# Substitutions in an antibody Fv modelled against ribosomal protein bS16

The target was the bacterial small ribosomal subunit protein bS16.

Target sequence: MVVIRLARGGAKKRPFFNIVAADSRNRRDGRFIERVGYYNPVASGAEKGLVVNTERLAYWEQNGAQLSPTVARLVKQAAKAAA

Starting Fv, with heavy (HC) and light (LC) chains each numbered sequentially: VH: EVQLVQSGAEVKKPGASVKVSCKASGYTFTNSLMHWVRQAPGQGLEWIGGIDPDSGKTIYRRKFQGRVTMTADTSTSTVYMELSSLRSEDTAVYYCARNYLFVPDYWGQGTLVTVSS VL: DVQVTQSPSSLSASVGDRVTITCRSSQSAEDEDGFSLLSWYLHKPGKAPQLLIYEVSNRASGVPDRFSGSGSGTDFTLTISSLQPEDFATYYCMQDSGGLYTFGQGTKVEIK

Folding the sequences together gives this model.
């Protein structure tokens, strides 16, 4: 089963999360199929705090992938900013 | 700069309703959630509920379901919280608070609601 | 039904002291993504609450570096490394679980 979830990235003291399509049986922060965005809670200056590739997200959703609750909240936020 | 400006103090009798407003400025109103939190005298902070101004969807703490209604007016960038069937224990300062990207970063100045006979 | 308990309920300290406040949740604050939405607020009488720490350990803009947050699972800590006169306040932790906010009961910090 493919899920769209957060996977921790970045440096130990600088939080950064990839939004990834992954097999639900894989470790949360392990292997994944594709990165479809990111969430940077400490973004500053010209950095974007949230990026979602809506085309790739739509592809995975059409193919039965489920979003984790946290990703669903982030995707909804990303859609607002695009409007 | 982000600002949340709330309506003025209210005095109500038990059984009445109160409607508090929170006018937002300095950001795209529909890009953030708005939450309501209160503090009764001598008590801690208590979350009441929240609203997504974009969709109008709400979530309420079970304790307040049936007595609270939250609405948003995007044309005036204003959120409203209405609490009905007031009791003396509803006497509190009511705050609106913005939540953006999981960050509840800006709060209104508070609105004192006093419920007394 | 998430319950959040702070310890202590109150404390007295002197300027310059290291202050530690704990926050314990009845359910893990970590979601299925390993993501914890736990924040800390400072609240003074007659003022709106002020965000200090979000997502466990991130300082909000303008918050001095003497404030730090840590923890995981059910246990979280706010530390003030050197208490200042302006730090007299009641401190609250708050857990965001699926958009439902639960505040701790608060910790009042008083000067000796």
């Amino acid at each position: 089963m493919v899920v769209i979830r957060l996977a921790r990235g970045g440096a130990k003291k600088r939080p950064f999360f990839n939004i990834v399509a992954a097999d639900s049986r894989n470790r949360r922060d392990g292997r994944f199929i594709e990165r479809v965005g990111y969430y940077n809670p400490v973004a500053s200056g010209a950095e974007k705090g949230l990026v979602v590739n809506t085309e790739r997200l739509a592809y995975w959703e059409q193919n039965g992938a489920q979003l984790s609750p946290t990703v669903a909240r982030l995707v909804k936020q990303a859609a607002k900013a695009a409007a | 700069e982000v600002q949340l400006v709330q309506s003025g103090a209210e005095v109500k009798k038990p059984g009445a309703s109160v409607k508090v407003s929170c006018k937002a400025s300095g950001y795209t109103f529909t890009n953030s959630l708005m939450h309501w939190v209160r503090q009764a005298p001598g008590q801690g902070l208590e979350w009441i509920g929240g609203i997504d101004p974009d969709s109008g969807k709400t979530i309420y703490r079970r304790k307040f379901q049936g007595r609270v209604t939250m609405t948003a007016d995007t044309s005036t960038s204003t959120v409203y919280m209405e609490l009905s069937s007031l009791r003396s224990e509803d006497t509190a300062v009511y705050y609106c608070a913005r939540n953006y990207l999981f960050v509840p970063d800006y709060w209104g100045q508070g609105t004192l609601v006093t419920v007394s006979s | 039904d998430v319950q959040v308990t702070q310890s202590p309920s109150s404390l007295s300290a002197s300027v310059g002291d290291r202050v530690t406040i704990t926050c314990r949740s009845s359910q893990s604050a970590e979601d299925e993504d390993g993501f914890s939405l736990l924040s800390w607020y400072l609240h003074k009488p007659g003022k709106a609450p002020q965000l200090l720490i979000y997502e466990v350990s991130n300082r909000a803009s303008g918050v001095p570096d003497r404030f730090s947050g840590s923890g995981s699972g059910t246990d979280f800590t706010l530390t003030i490394s050197s208490l200042q006169p302006e730090d007299f306040a009641t401190y609250y932790c708050m857990q965001d679980s699926g958009g439902l906010y639960t505040f701790g009961q608060g910790t009042k910090v008083e000067i000796k």

All structures were computed, and the binding outcomes are predictions drawn from them, not measurements.

## 1. HC Tyr100Asn + LC Glu55Phe

In the starting Fv, the first template, HC Tyr100 lay against target Gln77, and LC Glu55 hydrogen-bonded to target Tyr39. The design was predicted to bind far more weakly. No reliable complex emerged, so lost aromatic packing and a lost hydrogen bond both remained possible causes.

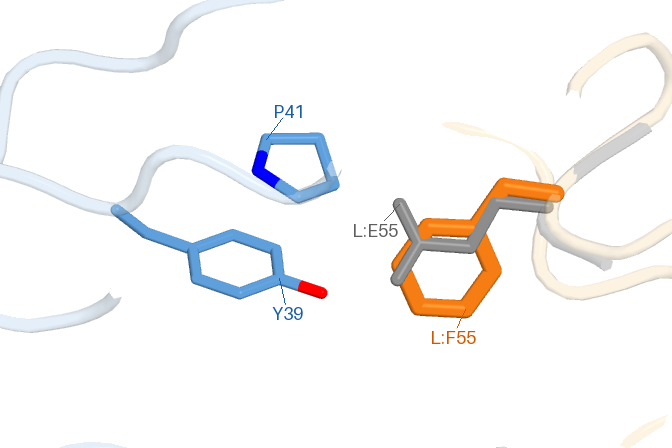
LC Glu55Phe laid onto the template's pose, with the old side chain gray, the new one orange and target Tyr39 and Pro41 blue. The close-ups each come from a single predicted structure, whose polar contacts are dashed; a bond that most other predictions lack is treated as absent in the text.

## 2. HC Asn31Asp + HC Phe102Leu

HC Asn31 touched target Lys80 and made a backbone hydrogen bond to Gln77, while HC Phe102 sat among target Tyr39, Thr70, Arg73 and Leu74. The pair was computed to be highly unfavorable, and the Fv could not be placed with confidence. Leucine may have underfilled the ring's site, although it was not tested alone.

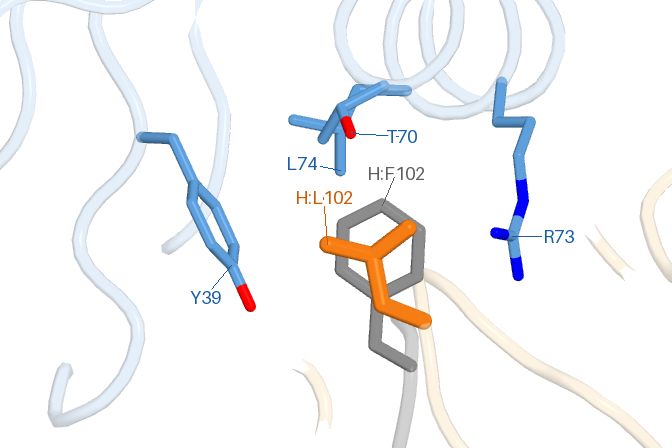
HC Phe102Leu with target Tyr39, Thr70, Arg73 and Leu74.

## 3. HC Asp52Ser

HC Asp52, in CDR-H2, formed salt bridges with target Lys76 and Lys80. This substitution alone was predicted to be very harmful. The binding orientation became uncertain, probably because neutral serine could not balance these helix lysines.

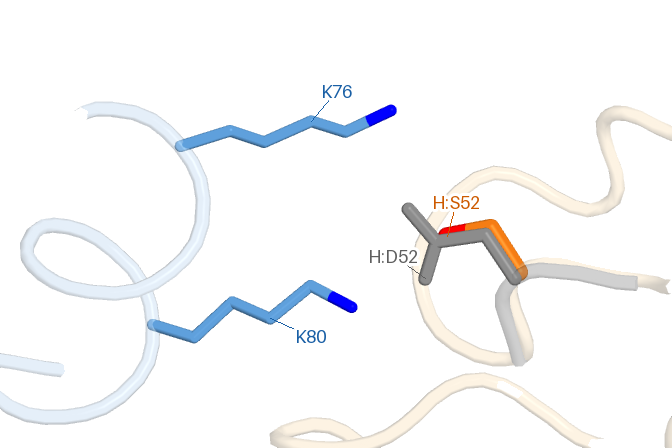
HC Asp52Ser laid onto the template's pose, beside target Lys76 and Lys80.

## 4. HC Leu33Gln + LC Phe35His

HC Leu33 only grazed target Lys80, whereas LC Phe35 rested on target Leu6, Phe17, Tyr39 and Thr70. The modelled interface deteriorated sharply, leaving no dependable pose. Polar histidine plausibly suited that largely hydrophobic patch poorly, but the glutamine may also have contributed.

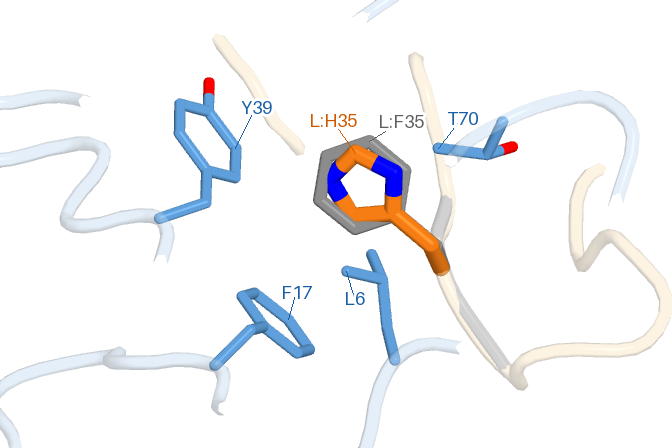
LC Phe35His with target Leu6, Phe17, Tyr39 and Thr70.

## 5. LC Gly34Glu

LC Gly34, in CDR-L1, hydrogen-bonded through its backbone to target Arg8. The design was predicted to bind more tightly and became the template. The glutamate lay along Arg8 and formed a salt bridge with it. This pairing apparently outweighed the loss of contacts from HC Tyr100 to target Gln77 and from LC Asp33 to target Ser68.

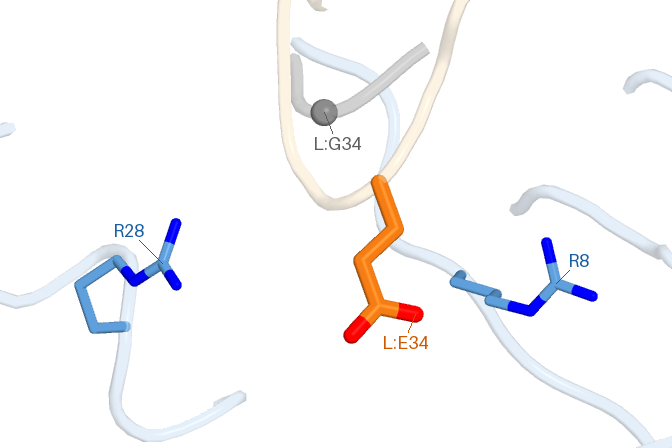
LC Gly34Glu with target Arg8 and Arg28.

## 6. HC Ser32Gly + LC Gly98Ile

HC Ser32 had marginal contact with target Lys80, as did LC Gly98 with target Arg73. Predicted binding was much weaker, and no trustworthy pose was available to explain it. Adding glycine to one loop and removing it from another may have altered their shapes.

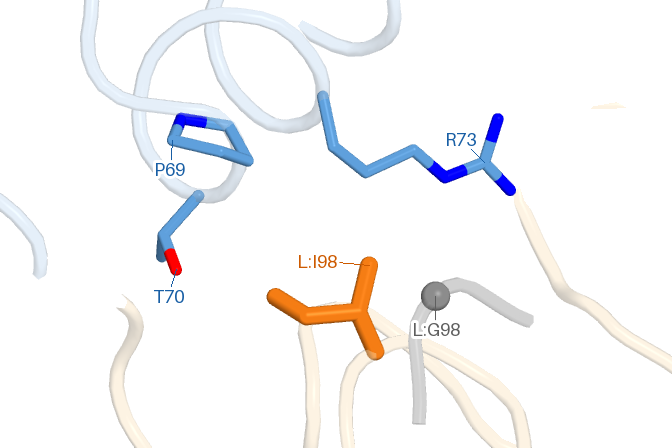
LC Gly98Ile with target Pro69, Thr70 and Arg73.

## 7. HC Ser32Tyr + LC Phe35Leu

HC Ser32 scarcely reached target Lys80, and LC Phe35 covered target Leu6, Phe17, Tyr39 and Thr70. The modelled interface improved, and both substitutions entered the template.

HC Tyr32 made no persistent target contact, and LC Leu35 kept the ring's partners except Thr70. Contacts returned from HC Tyr100 to target Gln77 and from LC Asp33 to target Ser68. HC Leu101 exchanged target Leu50 for Leu74 and lost its backbone bond to Tyr39, while HC Phe102 left target Thr70. The gain may have come from this resettling, which either substitution could have caused.

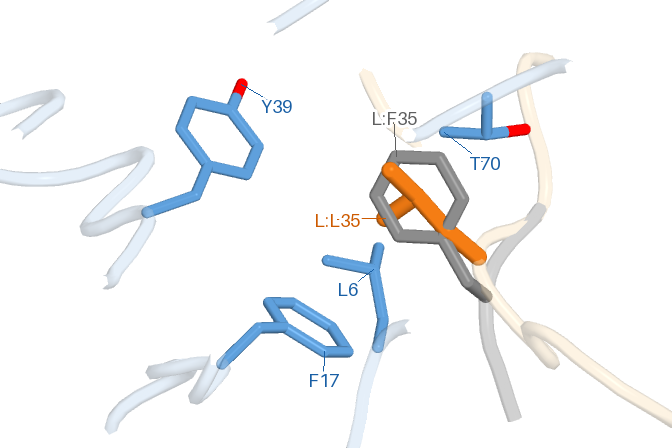
LC Phe35Leu with target Leu6, Phe17, Tyr39 and Thr70.

## 8. LC Asp33Ser + LC Leu35Tyr

LC Asp33 hydrogen-bonded to target Ser68 and the Leu6 backbone, and LC Leu35 contacted target Leu6, Phe17 and Tyr39. Together the substitutions were computed to be strongly unfavorable. Serine gave up those bonds and engaged target Arg28, while tyrosine kept the hydrophobic contacts and added Thr70. Loss of the aspartate's bonds seemed the likelier cause.

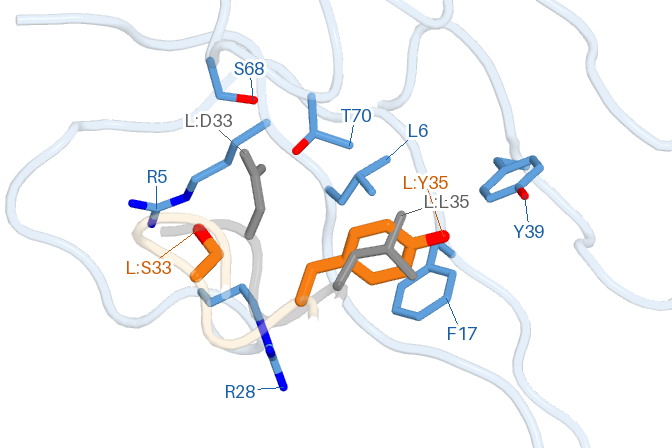
LC Asp33Ser + LC Leu35Tyr with target Arg5, Leu6, Phe17, Arg28, Tyr39, Ser68 and Thr70.

## 9. LC Asp96Gln

LC Asp96, in CDR-L3, formed a salt bridge with target Arg73. The design was predicted to bind more weakly. Glutamine found no stable partner, and new contacts from the HC Leu101 backbone to target Arg73 and from HC Phe102 to target Thr70 apparently could not replace the charge pair.

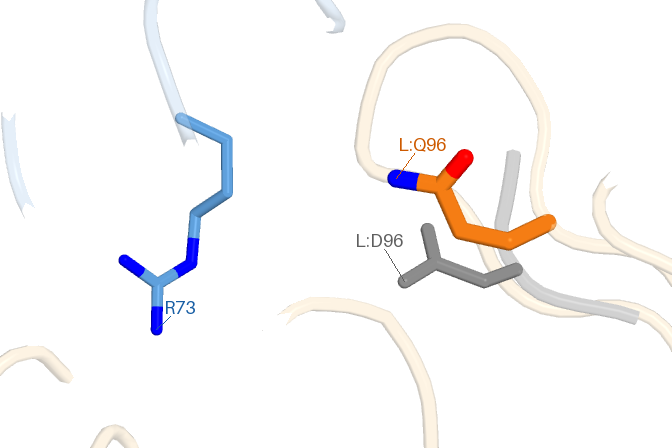
LC Asp96Gln with target Arg73.

## 10. LC Asp33Asn + LC Leu35Ile

LC Asp33 bonded to target Ser68 and the Leu6 backbone, near where LC Leu35 met target Leu6, Phe17 and Tyr39. The modelled interface deteriorated greatly. Asparagine bonded to target Thr70 instead, while isoleucine retained the leucine's partners and also reached Thr70. As in design 8, this suggested a need for the carboxylate, though neither design isolated it.

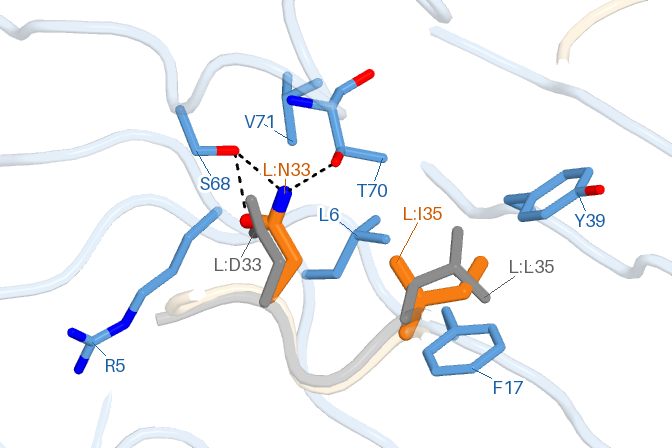
LC Asp33Asn + LC Leu35Ile with target Arg5, Leu6, Phe17, Tyr39, Ser68, Thr70 and Val71.

## 11. HC Lys57Asp + LC Glu34Gly

HC Lys57 had no lasting target contact, and LC Glu34 by now formed its salt bridge with target Arg28. The pair was predicted to be helpful and was carried into the template, restoring the original glycine.

HC Asp57 just brushed target Lys76, and LC Gly34 lightly touched target Arg8 and Arg28. LC Glu30 took over the Arg28 salt bridge and HC Phe102 regained target Thr70, while LC Leu35 lost target Leu6 and Tyr39. An acid near the target's lysines may have improved the charge match as LC Glu30 compensated for the removed glutamate, but the effects were not separated.

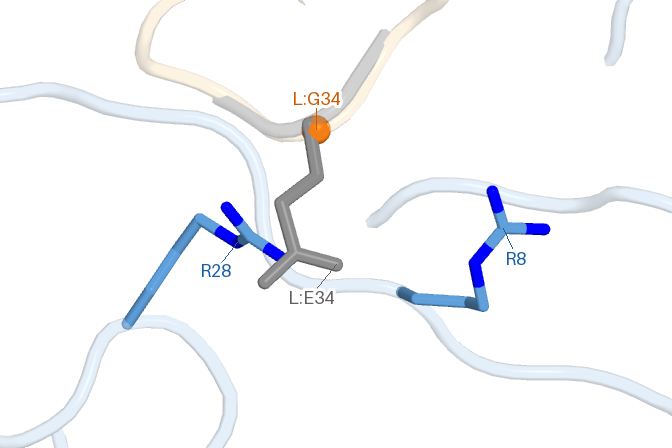
LC Glu34Gly with target Arg8 and Arg28.

## 12. HC Asp52Arg + HC Leu101Trp

HC Asp52 paired with target Lys76 and Lys80, and HC Leu101 fitted against target Tyr39, Leu74 and Gln77. Far weaker binding was predicted. Arginine touched Lys76, but the salt bridges were gone. Tryptophan additionally reached target Gly49 and Leu50 and made a backbone bond to Gln77, which lost its contacts with HC Asn31 and HC Tyr100. Given design 3, charge reversal was a likely cause, possibly compounded by the bulky ring.

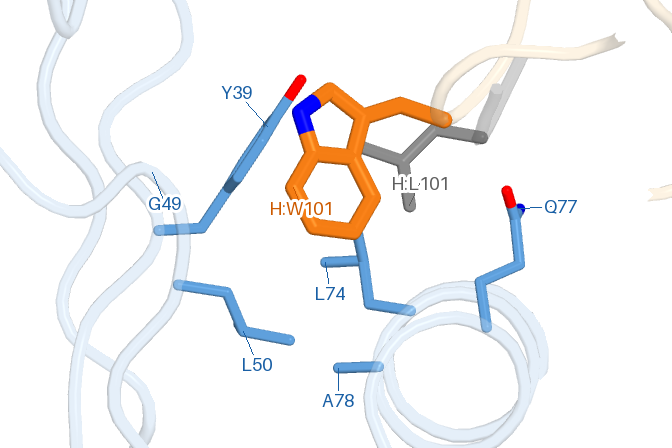
HC Leu101Trp with target Tyr39, Gly49, Leu50, Leu74, Gln77 and Ala78.

## 13. LC Asp33Trp + LC Gly99Gln

LC Asp33 held its hydrogen bonds to target Ser68 and the Leu6 backbone, while LC Gly99 hardly contacted target Arg73. The combination was predicted to be severely harmful. Tryptophan lay against target Arg5, Leu6 and Arg28 without those bonds, and glutamine rested on Arg73. The added packing probably could not replace the aspartate's polar anchoring.

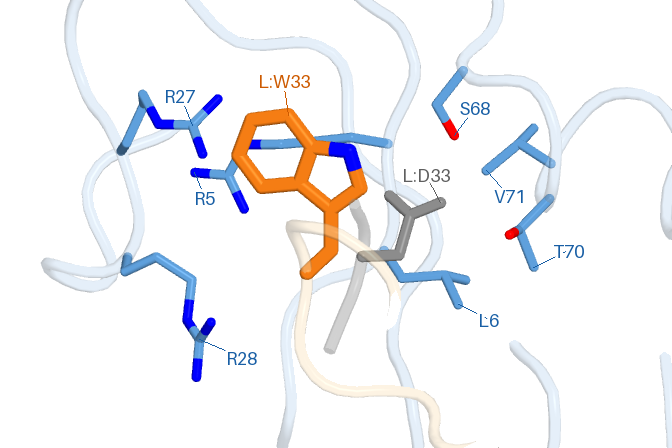
LC Asp33Trp with target Arg5, Leu6, Arg27, Arg28, Ser68, Thr70 and Val71.

## 14. LC Tyr101Met

LC Tyr101, in CDR-L3, made only glancing contact with target Arg73. The substitution was predicted to be harmless but offered no gain, so the template was kept. Methionine made no consistent contact, and HC Leu101 lost target Leu74. The position appeared peripheral enough to tolerate the exchange.

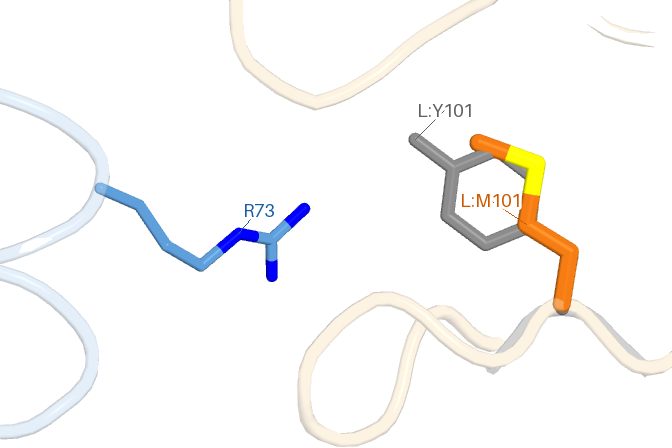
LC Tyr101Met with target Arg73.

## 15. HC Asp54Asn + LC Asp96Gln

Salt bridges linked HC Asp54 to target Lys80 and LC Asp96 to target Arg73. Replacing both acids with amides was computed to be very unfavorable. Neither amide held its partner, although the HC Leu101 backbone bonded to Arg73. The penalty exceeded that of design 9, suggesting that HC Asp54 also mattered, though the templates differed.

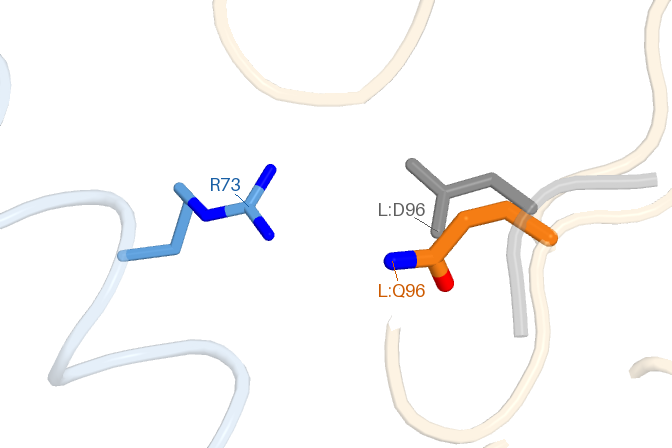
LC Asp96Gln beside target Arg73.

## 16. LC Gly99Asn

LC Gly99 lay at the edge of contact with target Arg73. Predicted binding was essentially unchanged, and the template stayed. Asparagine leaned on Arg73 and hydrogen-bonded to it, and LC Asp33 gained contact with target Arg5. The new bond may only have repaid the cost of displacing water.

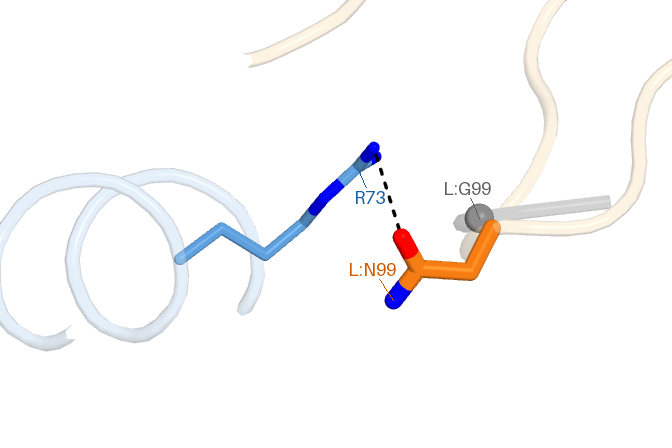
LC Gly99Asn with target Arg73.

## 17. HC Leu101Gly + LC Gly99Asp

HC Leu101 sat against target Tyr39, Leu74 and Gln77, while LC Gly99 only skimmed target Arg73. The modelled interface deteriorated markedly. The new glycine made only a backbone bond to Gln77, which lost its contacts with HC Asn31 and HC Tyr100. The aspartate formed a salt bridge with Arg73, but this apparently did not offset the missing hydrophobic side chain.

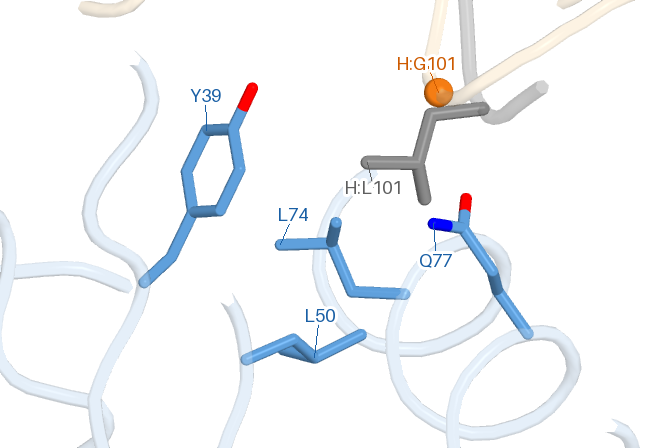
HC Leu101Gly with target Tyr39, Leu50, Leu74 and Gln77.

## Overall ranking and target preferences

Design 11 ranked highest and was predicted, with a confidently modelled interface, to bind far more tightly than the starting Fv. It differed from that Fv by HC Ser32Tyr + HC Lys57Asp + LC Phe35Leu.

Sequence of design 11: VH: EVQLVQSGAEVKKPGASVKVSCKASGYTFTNYLMHWVRQAPGQGLEWIGGIDPDSGDTIYRRKFQGRVTMTADTSTSTVYMELSSLRSEDTAVYYCARNYLFVPDYWGQGTLVTVSS VL: DVQVTQSPSSLSASVGDRVTITCRSSQSAEDEDGLSLLSWYLHKPGKAPQLLIYEVSNRASGVPDRFSGSGSGTDFTLTISSLQPEDFATYYCMQDSGGLYTFGQGTKVEIK

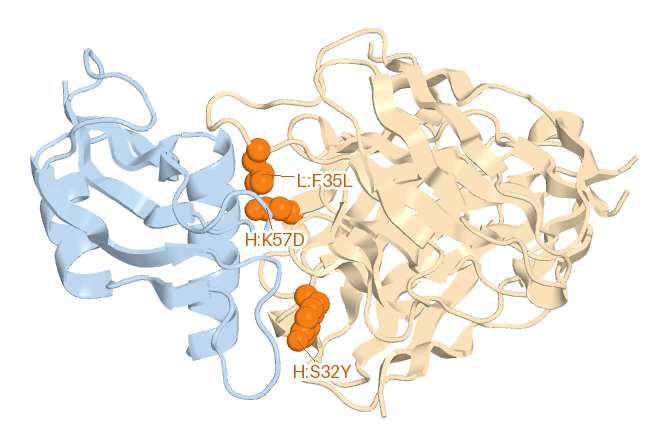
The whole final complex, with the target pale blue, the binder pale orange and side chains differing from the start as orange spheres.

The predictions favored acids facing the target's basic helix: HC Asp52 and HC Asp54 at its lysines (Lys76 and Lys80), and LC Asp96 at its Arg73. They also favored LC Asp33 bonding to target Ser68 and the Leu6 backbone, and hydrophobic HC Leu101 and HC Phe102 against target Tyr39 and Leu74. The best model placed nonpolar LC Leu35 on target Phe17, HC Tyr100 on target Gln77, LC Glu55 at target Tyr39 and LC Glu30 at target Arg28.

The clearest changes to avoid were removal of the charge at HC Asp52 or LC Asp96, each tested alone. Paired substitutions also argued against replacing LC Asp33, shrinking HC Phe102, or making HC Leu101 much larger or smaller. Extra contacts from LC position 99 brought no predicted gain, so the models favored preserving charge pairs and hydrophobic fit over adding contacts at the rim.